Side-chain swaps in a nanobody against a DUF3572 protein

The surface this nanobody covers is a mostly helical face of a DUF3572 domain-containing protein from Hyphomicrobiales, where hydrophobic side chains lie among polar and charged ones. Every structure and outcome here is computed, not measured.

Target: MKDITRPTSRTAGATKSTPDAETLAVSALSFIASDPVLMPRFLAMSGIEASDIRRAAAEPGFLAGVLNFLLAHEPSLMAFCEATGSDPAQVGRAAQMLPGGDGSFDRST

Starting nanobody: DVQLQESGGGLVQAGGSLRLSCAASGSTDDIFLRGWWRQAPGKEREFVARIFFDGRPLLADSVKGRFTISIDSAENTLALQMNRLKPEDTAVYYCFAIADQAYWGQGTQVTVSS

The predicted pose of the binder on its target:
């Protein structure tokens, strides 16, 4: 899914088109893993022991879980969006597009 | 406690090829994701490619079809094969690995002349 985005205000650098959902999730994971507070919190909130990271990463919902972690923690979400030039709606859409994302399934509740 | 060392950068003419390598040492058993980012002068760091420990790759659209990412498990080495290089590929390329935290290499310069 790709949007044509018009720049409204720019400092330097080009306006990116809407990034692929997986690319955004990898950016989010790199952001979390580079922060010594966020990485342990992500693992704890996800129920992942450090020794189980590989098994967890093989699960279909892992990348969506990374984005959902940010979506649940507004200060972290806003920091990520500022660092990457994305916005919260973009993160929300990417989470819904990935396997296992909340709201990406029409589960009728 | 992971250390990453890139090699293989250099100067190449447009249309040429380079192969970047990133050797990992230290506590590498828990690395679950490796990849490459790049940064051109005056630009933001840009995702290039990642590969999961089980071999599932993803490449950015701008390099798809030209670059290939792989892991040599015998040497614990991440590779980026870069073919049909363009001047727009000129950047410092950074290896990264994710385990208990993110680890980054020092970067290797790739320069593509027209």
């Amino acid at each position: 899914m790709k949007d044509i985005t018009r720049p409204t205000s720019r400092t330097a650098g080009a306006t990116k088109s809407t990034p692929d959902a997986e690319t955004l999730a990898v950016s989010a994971l790199s952001f979390i893993a580079s922060d010594p507070v966020l990485m342990p919190r992500f693992l704890a909130m996800s129920g992942i022991e450090a020794s189980d990271i590989r098994r967890a990463a093989a699960e279909p919902g892992f990348l969506a879980g990374v984005l959902n972690f940010l979506l649940a923690h507004e200060p972290s979400l806003m920091a990520f969006c500022e660092a990457t030039g994305s916005d919260p709606a973009q993160v929300g859409r990417a989470a819904q597009m990935l396997p296992g994302g909340d709201g990406s399934f029409d589960r009728s509740t | 406690d992971v250390q990453l060392q890139e090699s293989g950068g250099g100067l190449v003419q447009a249309g040429g090829s380079l192969r970047l390598s990133c050797a990992a040492s230290g506590s590498t058993d828990d690395i679950f994701l490796r990849g490459w980012w790049r940064q051109a002068p005056g630009k933001e760091r840009e995702f290039v490619a990642r590969i999961f420990f089980d071999g599932r790759p993803l490449l950015a659209d701008s390099v798809k079809g030209r670059f290939t990412i792989s892991i040599d498990s015998a040497e614990n080495t991440l590779a980026l094969q870069m073919n049909r290089l363009k001047p727009e590929d000129t950047a410092v390329y950074y290896c990264f690995a994710i385990a208990d935290q993110a680890y980054w290499g020092q970067g290797t310069q790739v320069t593509v002349s027209s």

Numbering runs sequentially along each chain and follows no antibody scheme. Each round makes one swap in the parent sequence, the best binder design up to that point.

Round 1. The binder's Ile31, in CDR1, makes a backbone hydrogen bond to the target's Arg54. Is leucine in place of Ile31 expected to raise affinity?

Prediction: No, it reduces affinity, and the swap is dropped. Leucine keeps the hydrogen bond, so the contacts do not explain the loss.

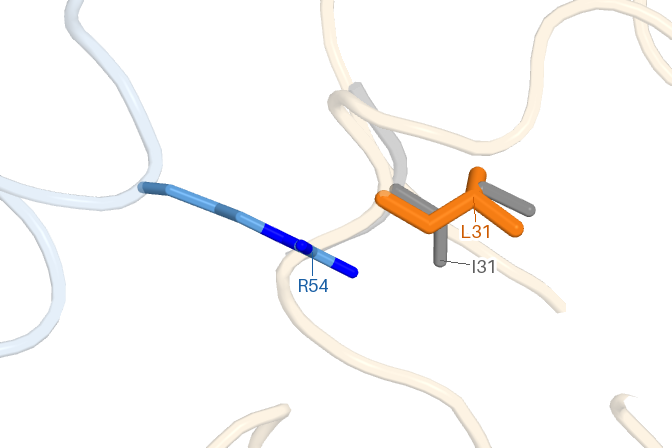
Leucine in place of Ile31 beside target Arg54, with the old side chain gray, the new one orange and target residues blue. Dashes in these pictures mark polar contacts in a single prediction; the discussion ignores those that don't recur across predictions.

Round 2. The binder's Ala102, in CDR3, rests against the target's Ala33 and Ser34, with a backbone-to-backbone hydrogen bond to Ala33. Is the modelled binder worse than the parent sequence with leucine in place of Ala102?

Prediction: No, it binds better, and Leu102 joins the parent sequence. Leucine keeps those contacts and also reaches the target's Ser30. These small target residues probably leave room for a longer side chain to bury more surface.

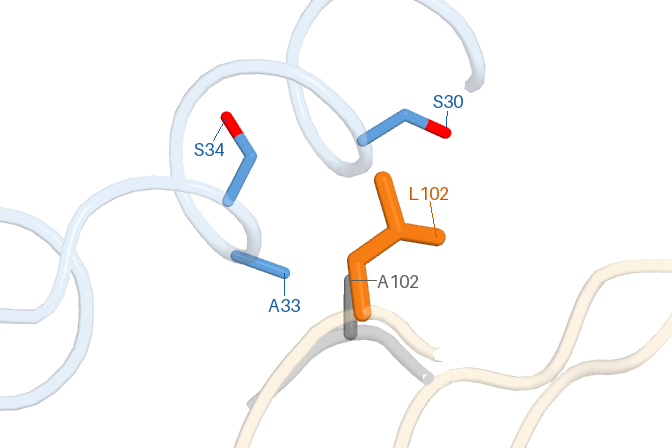
Leucine in place of Ala102, with target Ser30, Ala33 and Ser34.

Round 3. The binder's Leu33, in CDR1, only grazes the target's Val26 and Leu29. With tyrosine in place of Leu33, is the design expected to keep, gain or lose binding?

Prediction: Likely to lose binding, so leucine stays. Tyrosine sits more firmly on both residues, but the binder's Phe52 trades the target's Leu63 for Ala58, and the binder's Arg56 loses its hydrogen bond to the backbone of the target's Ala57. The rigid ring may push CDR2 out of position.

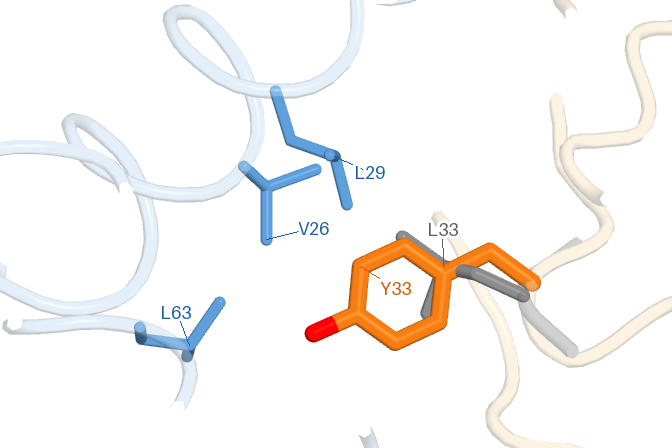
Tyrosine in place of Leu33, with target Val26, Leu29 and Leu63.

Round 4. The binder's Ile98, in CDR3, lies against the target's Leu29, Ser30 and Ala33. Does computed binding get worse or better with valine in place of Ile98?

Prediction: Much worse, most likely, and isoleucine remains. The variant has no reliable placement on the target. Valine is one carbon shorter and may not reach far enough to pack well.

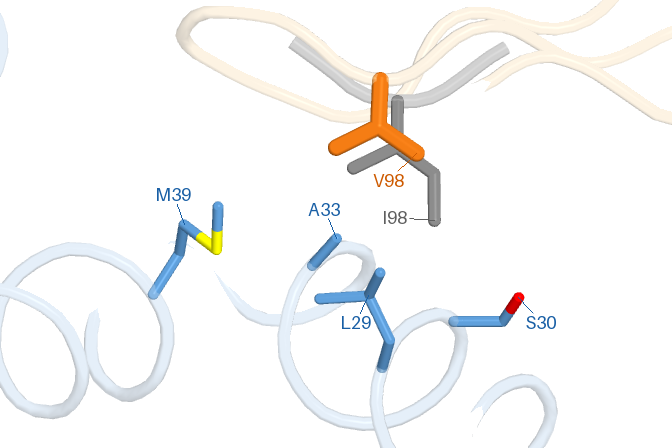
Valine in place of Ile98, with target Leu29, Ser30, Ala33 and Met39.

Round 5. The binder's Phe32, in CDR1, nestles among the target's Leu29, Met39, Ile53, Arg54, Ala57 and Phe62. Is tyrosine in place of Phe32 a predicted upgrade over the parent sequence?

Prediction: No, it is a large downgrade and is discarded. The binding arrangement becomes uncertain. This largely hydrophobic pocket probably offers neither room nor a hydrogen-bond partner for the added hydroxyl.

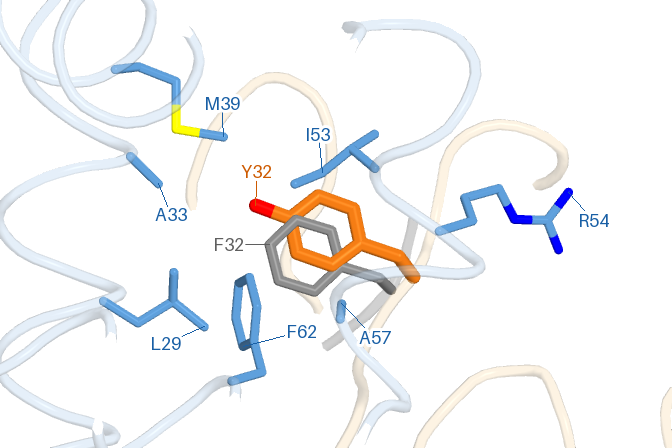
Tyrosine in place of Phe32, with target Leu29, Ala33, Met39, Ile53, Arg54, Ala57 and Phe62.

Round 6. The binder's Phe53, in CDR2, leans on the target's Arg54. Does glutamine in place of Phe53 bring a modelled gain in affinity?

Prediction: No, it reduces affinity sharply, and phenylalanine stays. No dependable bound structure emerges. An aromatic ring can lie along arginine's chain and attract its positive charge, a pairing that glutamine probably cannot reproduce.

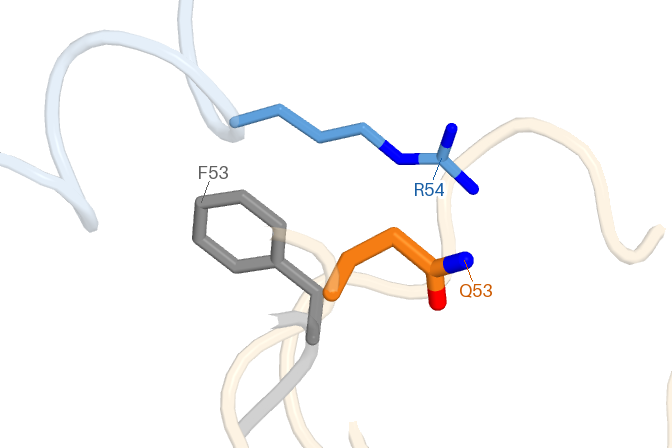
Glutamine in place of Phe53, with target Arg54.

Round 7. The binder's Leu33 still makes only light contact with the target's Val26 and Leu29. With arginine in place of Leu33, is the binder expected to be worse than the parent sequence?

Prediction: Yes, it binds far worse, and the swap is set aside. How this variant would sit on the target is unclear. Burying a charge against hydrophobic side chains is a plausible cause.

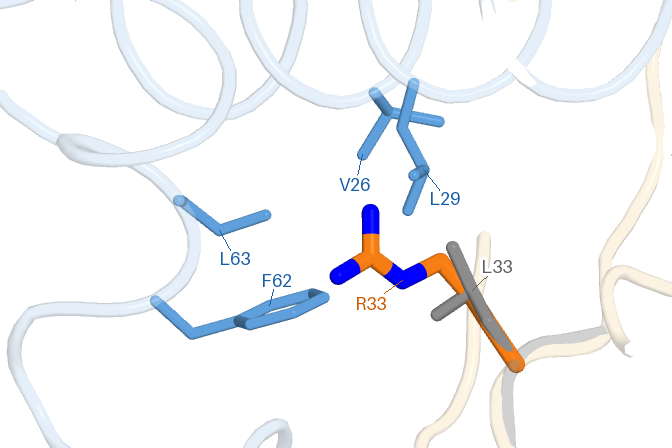
Arginine in place of Leu33, laid onto the earlier design's pose, with target Val26, Leu29, Phe62 and Leu63.

Round 8. The binder's Phe32 occupies the pocket formed by the target's Leu29, Met39, Ile53, Arg54, Ala57 and Phe62. Should glutamate in place of Phe32 keep, gain or lose predicted binding?

Prediction: Likely to lose a great deal, so the parent sequence stands. No convincing complex forms. Even with the target's Arg54 nearby, losing the ring and burying a carboxylate probably cost too much. Like tyrosine, glutamate brings a polar group into oily surroundings.

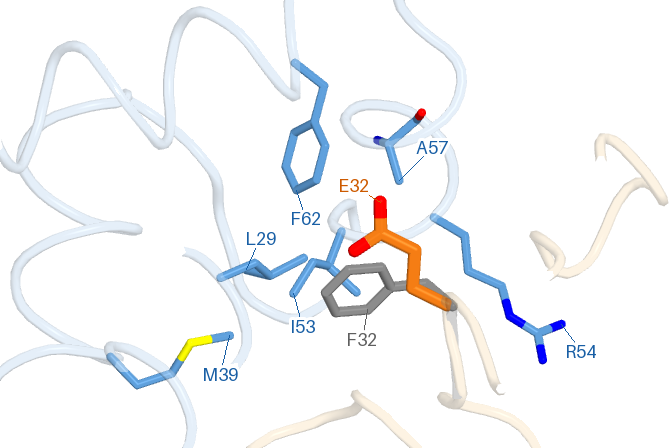
Glutamate in place of Phe32, laid onto the earlier design's pose, with target Leu29, Met39, Ile53, Arg54, Ala57 and Phe62.

Round 9. With Leu102 now in the parent sequence, the binder's Ile31 still hydrogen-bonds through its backbone to the target's Arg54. Does modelled binding get worse or better with leucine in place of Ile31 this time?

Prediction: Worse, most likely, and isoleucine is kept. The hydrogen bond again survives, leaving no explanation in the contacts. Isoleucine's branching close to the backbone may help shape the loop.

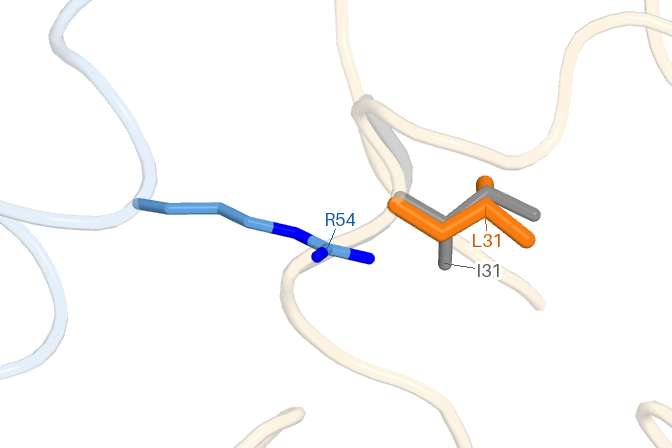
Leucine in place of Ile31, with target Arg54.

Round 10. The binder's Leu33 just brushes the target's Val26 and Leu29. Is methionine in place of Leu33 an upgrade for computed binding?

Prediction: Yes, it is an upgrade, and Met33 is carried forward with Leu102. Methionine settles against the target's Leu29. Slender, flexible and uncharged, it probably fills the gap without tyrosine's bulk or arginine's charge.

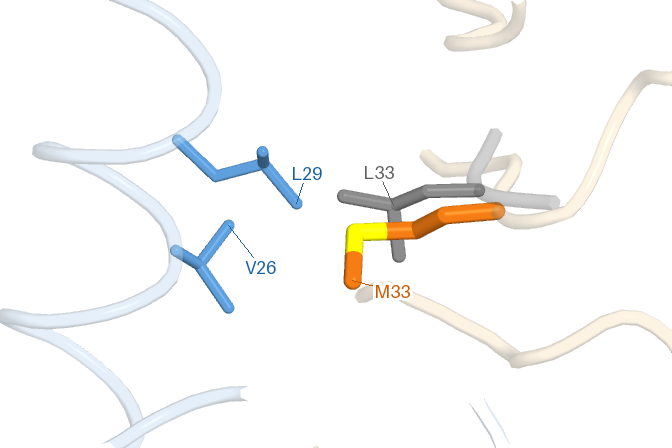
Methionine in place of Leu33, with target Val26 and Leu29.

Round 11. The binder's Phe52, in CDR2, presses on the target's Ala57 and Leu63. Is tyrosine in place of Phe52 predicted to increase affinity?

Prediction: No, it reduces affinity greatly and is not adopted. Tyrosine only skims the target's Ala57, Phe62 and Leu63, and the binder's Arg56 loses its hydrogen bond to the Ala57 backbone. The hydroxyl may keep the ring from seating on this nonpolar patch.

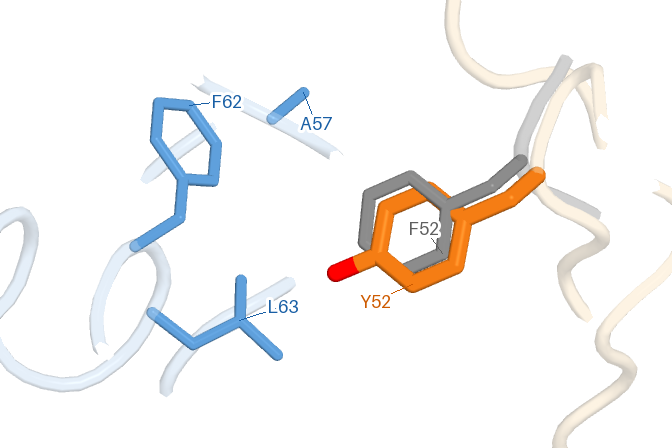
Tyrosine in place of Phe52, with target Ala57, Phe62 and Leu63.

Round 12. The binder's Phe53 lies against the target's Arg54. Does tyrosine in place of Phe53 make a worse modelled binder than the parent sequence?

Prediction: Yes, it binds worse, and the parent sequence is unchanged. Tyrosine keeps the Arg54 contact, so the contacts do not account for the decline. Retaining a ring may be why the loss is milder than with glutamine.

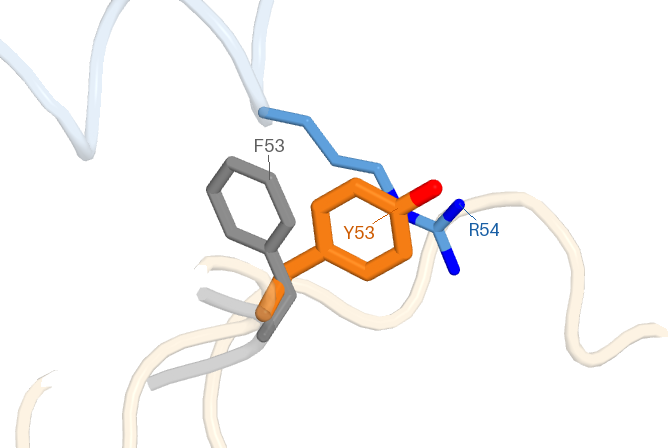
Tyrosine in place of Phe53, with target Arg54.

Round 13. In the parent sequence carrying Met33, the binder's Ile98 rests on the target's Leu29. Is valine in place of Ile98 expected to keep, gain or lose binding here?

Prediction: Likely to lose much of it, so isoleucine stays. Valine makes only glancing contact with the target's Leu29 and Ala33, although the binder's Phe32 picks up the target's Met39. As in round 4, isoleucine's extra reach seems to matter.

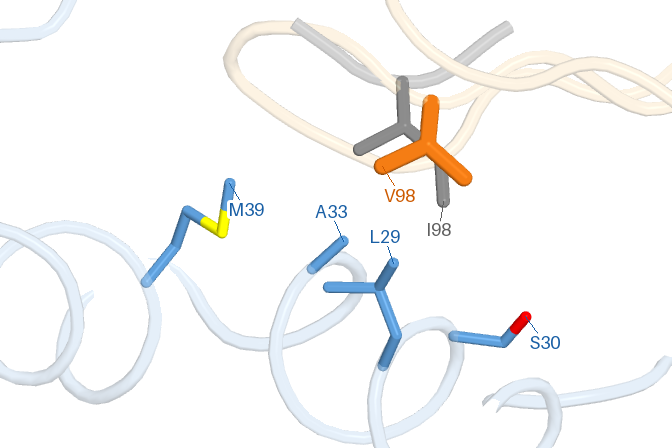
Valine in place of Ile98, with target Leu29, Ser30, Ala33 and Met39.

Round 14. The binder's Phe52 covers the target's Ala57 and Leu63. Does predicted binding get worse or better with tryptophan in place of Phe52?

Prediction: Worse, most likely, and the swap is dropped. Tryptophan keeps both contacts and adds the target's Phe62, but the hydrogen bond from the binder's Arg56 disappears, as it does with tyrosine. Either larger ring may disturb the loop, with tryptophan's fuller packing offsetting part of the cost.

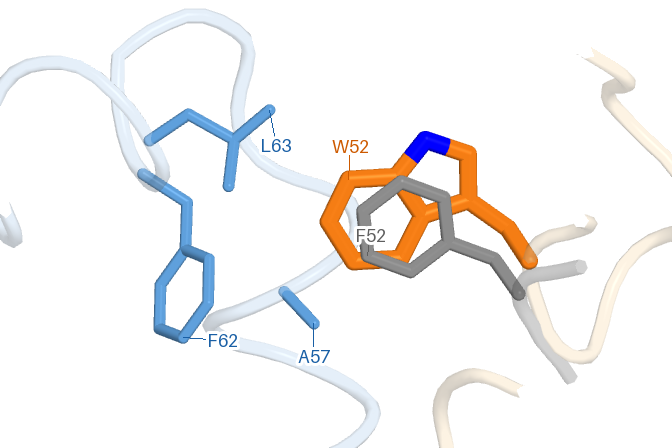
Tryptophan in place of Phe52, with target Ala57, Phe62 and Leu63.

Round 15. The binder's Phe53 still has the target's Arg54 as its partner. Is valine in place of Phe53 an expected upgrade over the parent sequence?

Prediction: No, it is a steep downgrade, and phenylalanine remains. The variant cannot be positioned with any certainty. Together with glutamine and tyrosine, this suggests that a flat aromatic face matters here more than hydrophobicity alone.

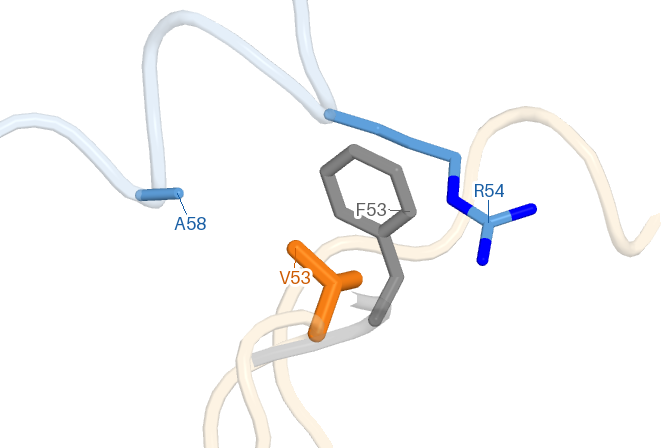
Valine in place of Phe53, with target Arg54 and Ala58.

Round 16. The binder's Asp100, in CDR3, makes faint contact with the target's Met39. Does leucine in place of Asp100 give a computed gain in affinity?

Prediction: Yes, affinity improves, and Leu100 enters the parent sequence. Leucine lies against the target's Ala50, and the binder's Ile98 regains contact with the target's Ser30. A hydrophobic side chain probably suits this nonpolar spot better than a carboxylate.

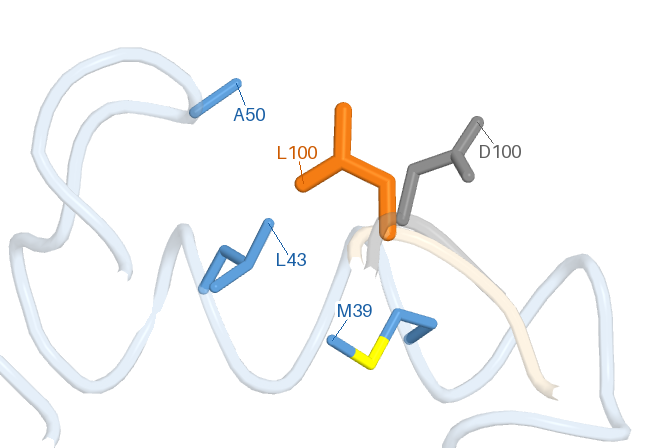
Leucine in place of Asp100, with target Met39, Leu43 and Ala50.

The best design overall carries Met33, Leu100 and Leu102. It is predicted to bind far better than the starting nanobody, with a confidently modelled interface.

Final nanobody: DVQLQESGGGLVQAGGSLRLSCAASGSTDDIFMRGWWRQAPGKEREFVARIFFDGRPLLADSVKGRFTISIDSAENTLALQMNRLKPEDTAVYYCFAIALQLYWGQGTQVTVSS

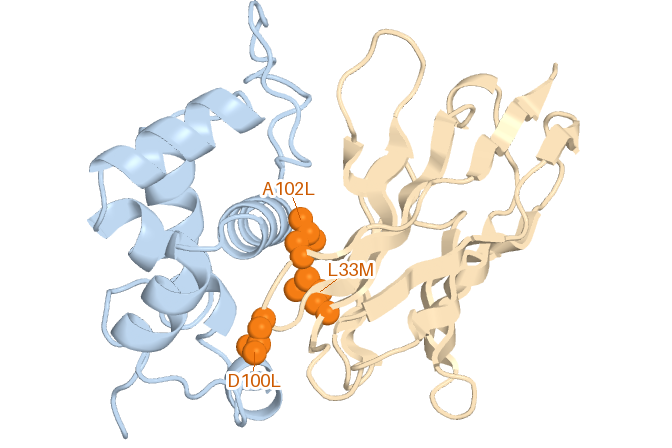
The whole final complex, with the target pale blue, the binder pale orange and the side chains that differ from the start as orange spheres.

Against this target, the predictions favor phenylalanine at three binder positions: Phe32 in the pocket between the target's Leu29, Ile53 and Phe62, Phe52 on its Ala57 and Leu63, and Phe53 on its Arg54. Around these they favor nonpolar side chains of sufficient reach: a flexible Met33 against the target's Val26 and Leu29, Ile98 on its Leu29 and Ser30, Leu100 on its Ala50, and Leu102 across its Ser30, Ala33 and Ser34.

The favored design also has backbone hydrogen bonds from CDR1 to the target's Arg54, a hydrogen bond from the binder's Arg56 to the target's Ala57 backbone, and a salt bridge from the binder's Arg50 to the target's Glu22. The binder's framework residues Trp37 and Phe47 add packing, though no round tests them or those binder arginines.

The predictions argue against tyrosine at any of the three phenylalanine positions, charge at binder positions 32 and 33, losing the ring at 53, shortening Ile98, and leucine in place of Ile31. They also disfavor bulkier rings at 33 and 52, where added contact comes with the loss of the hydrogen bond made by the binder's Arg56.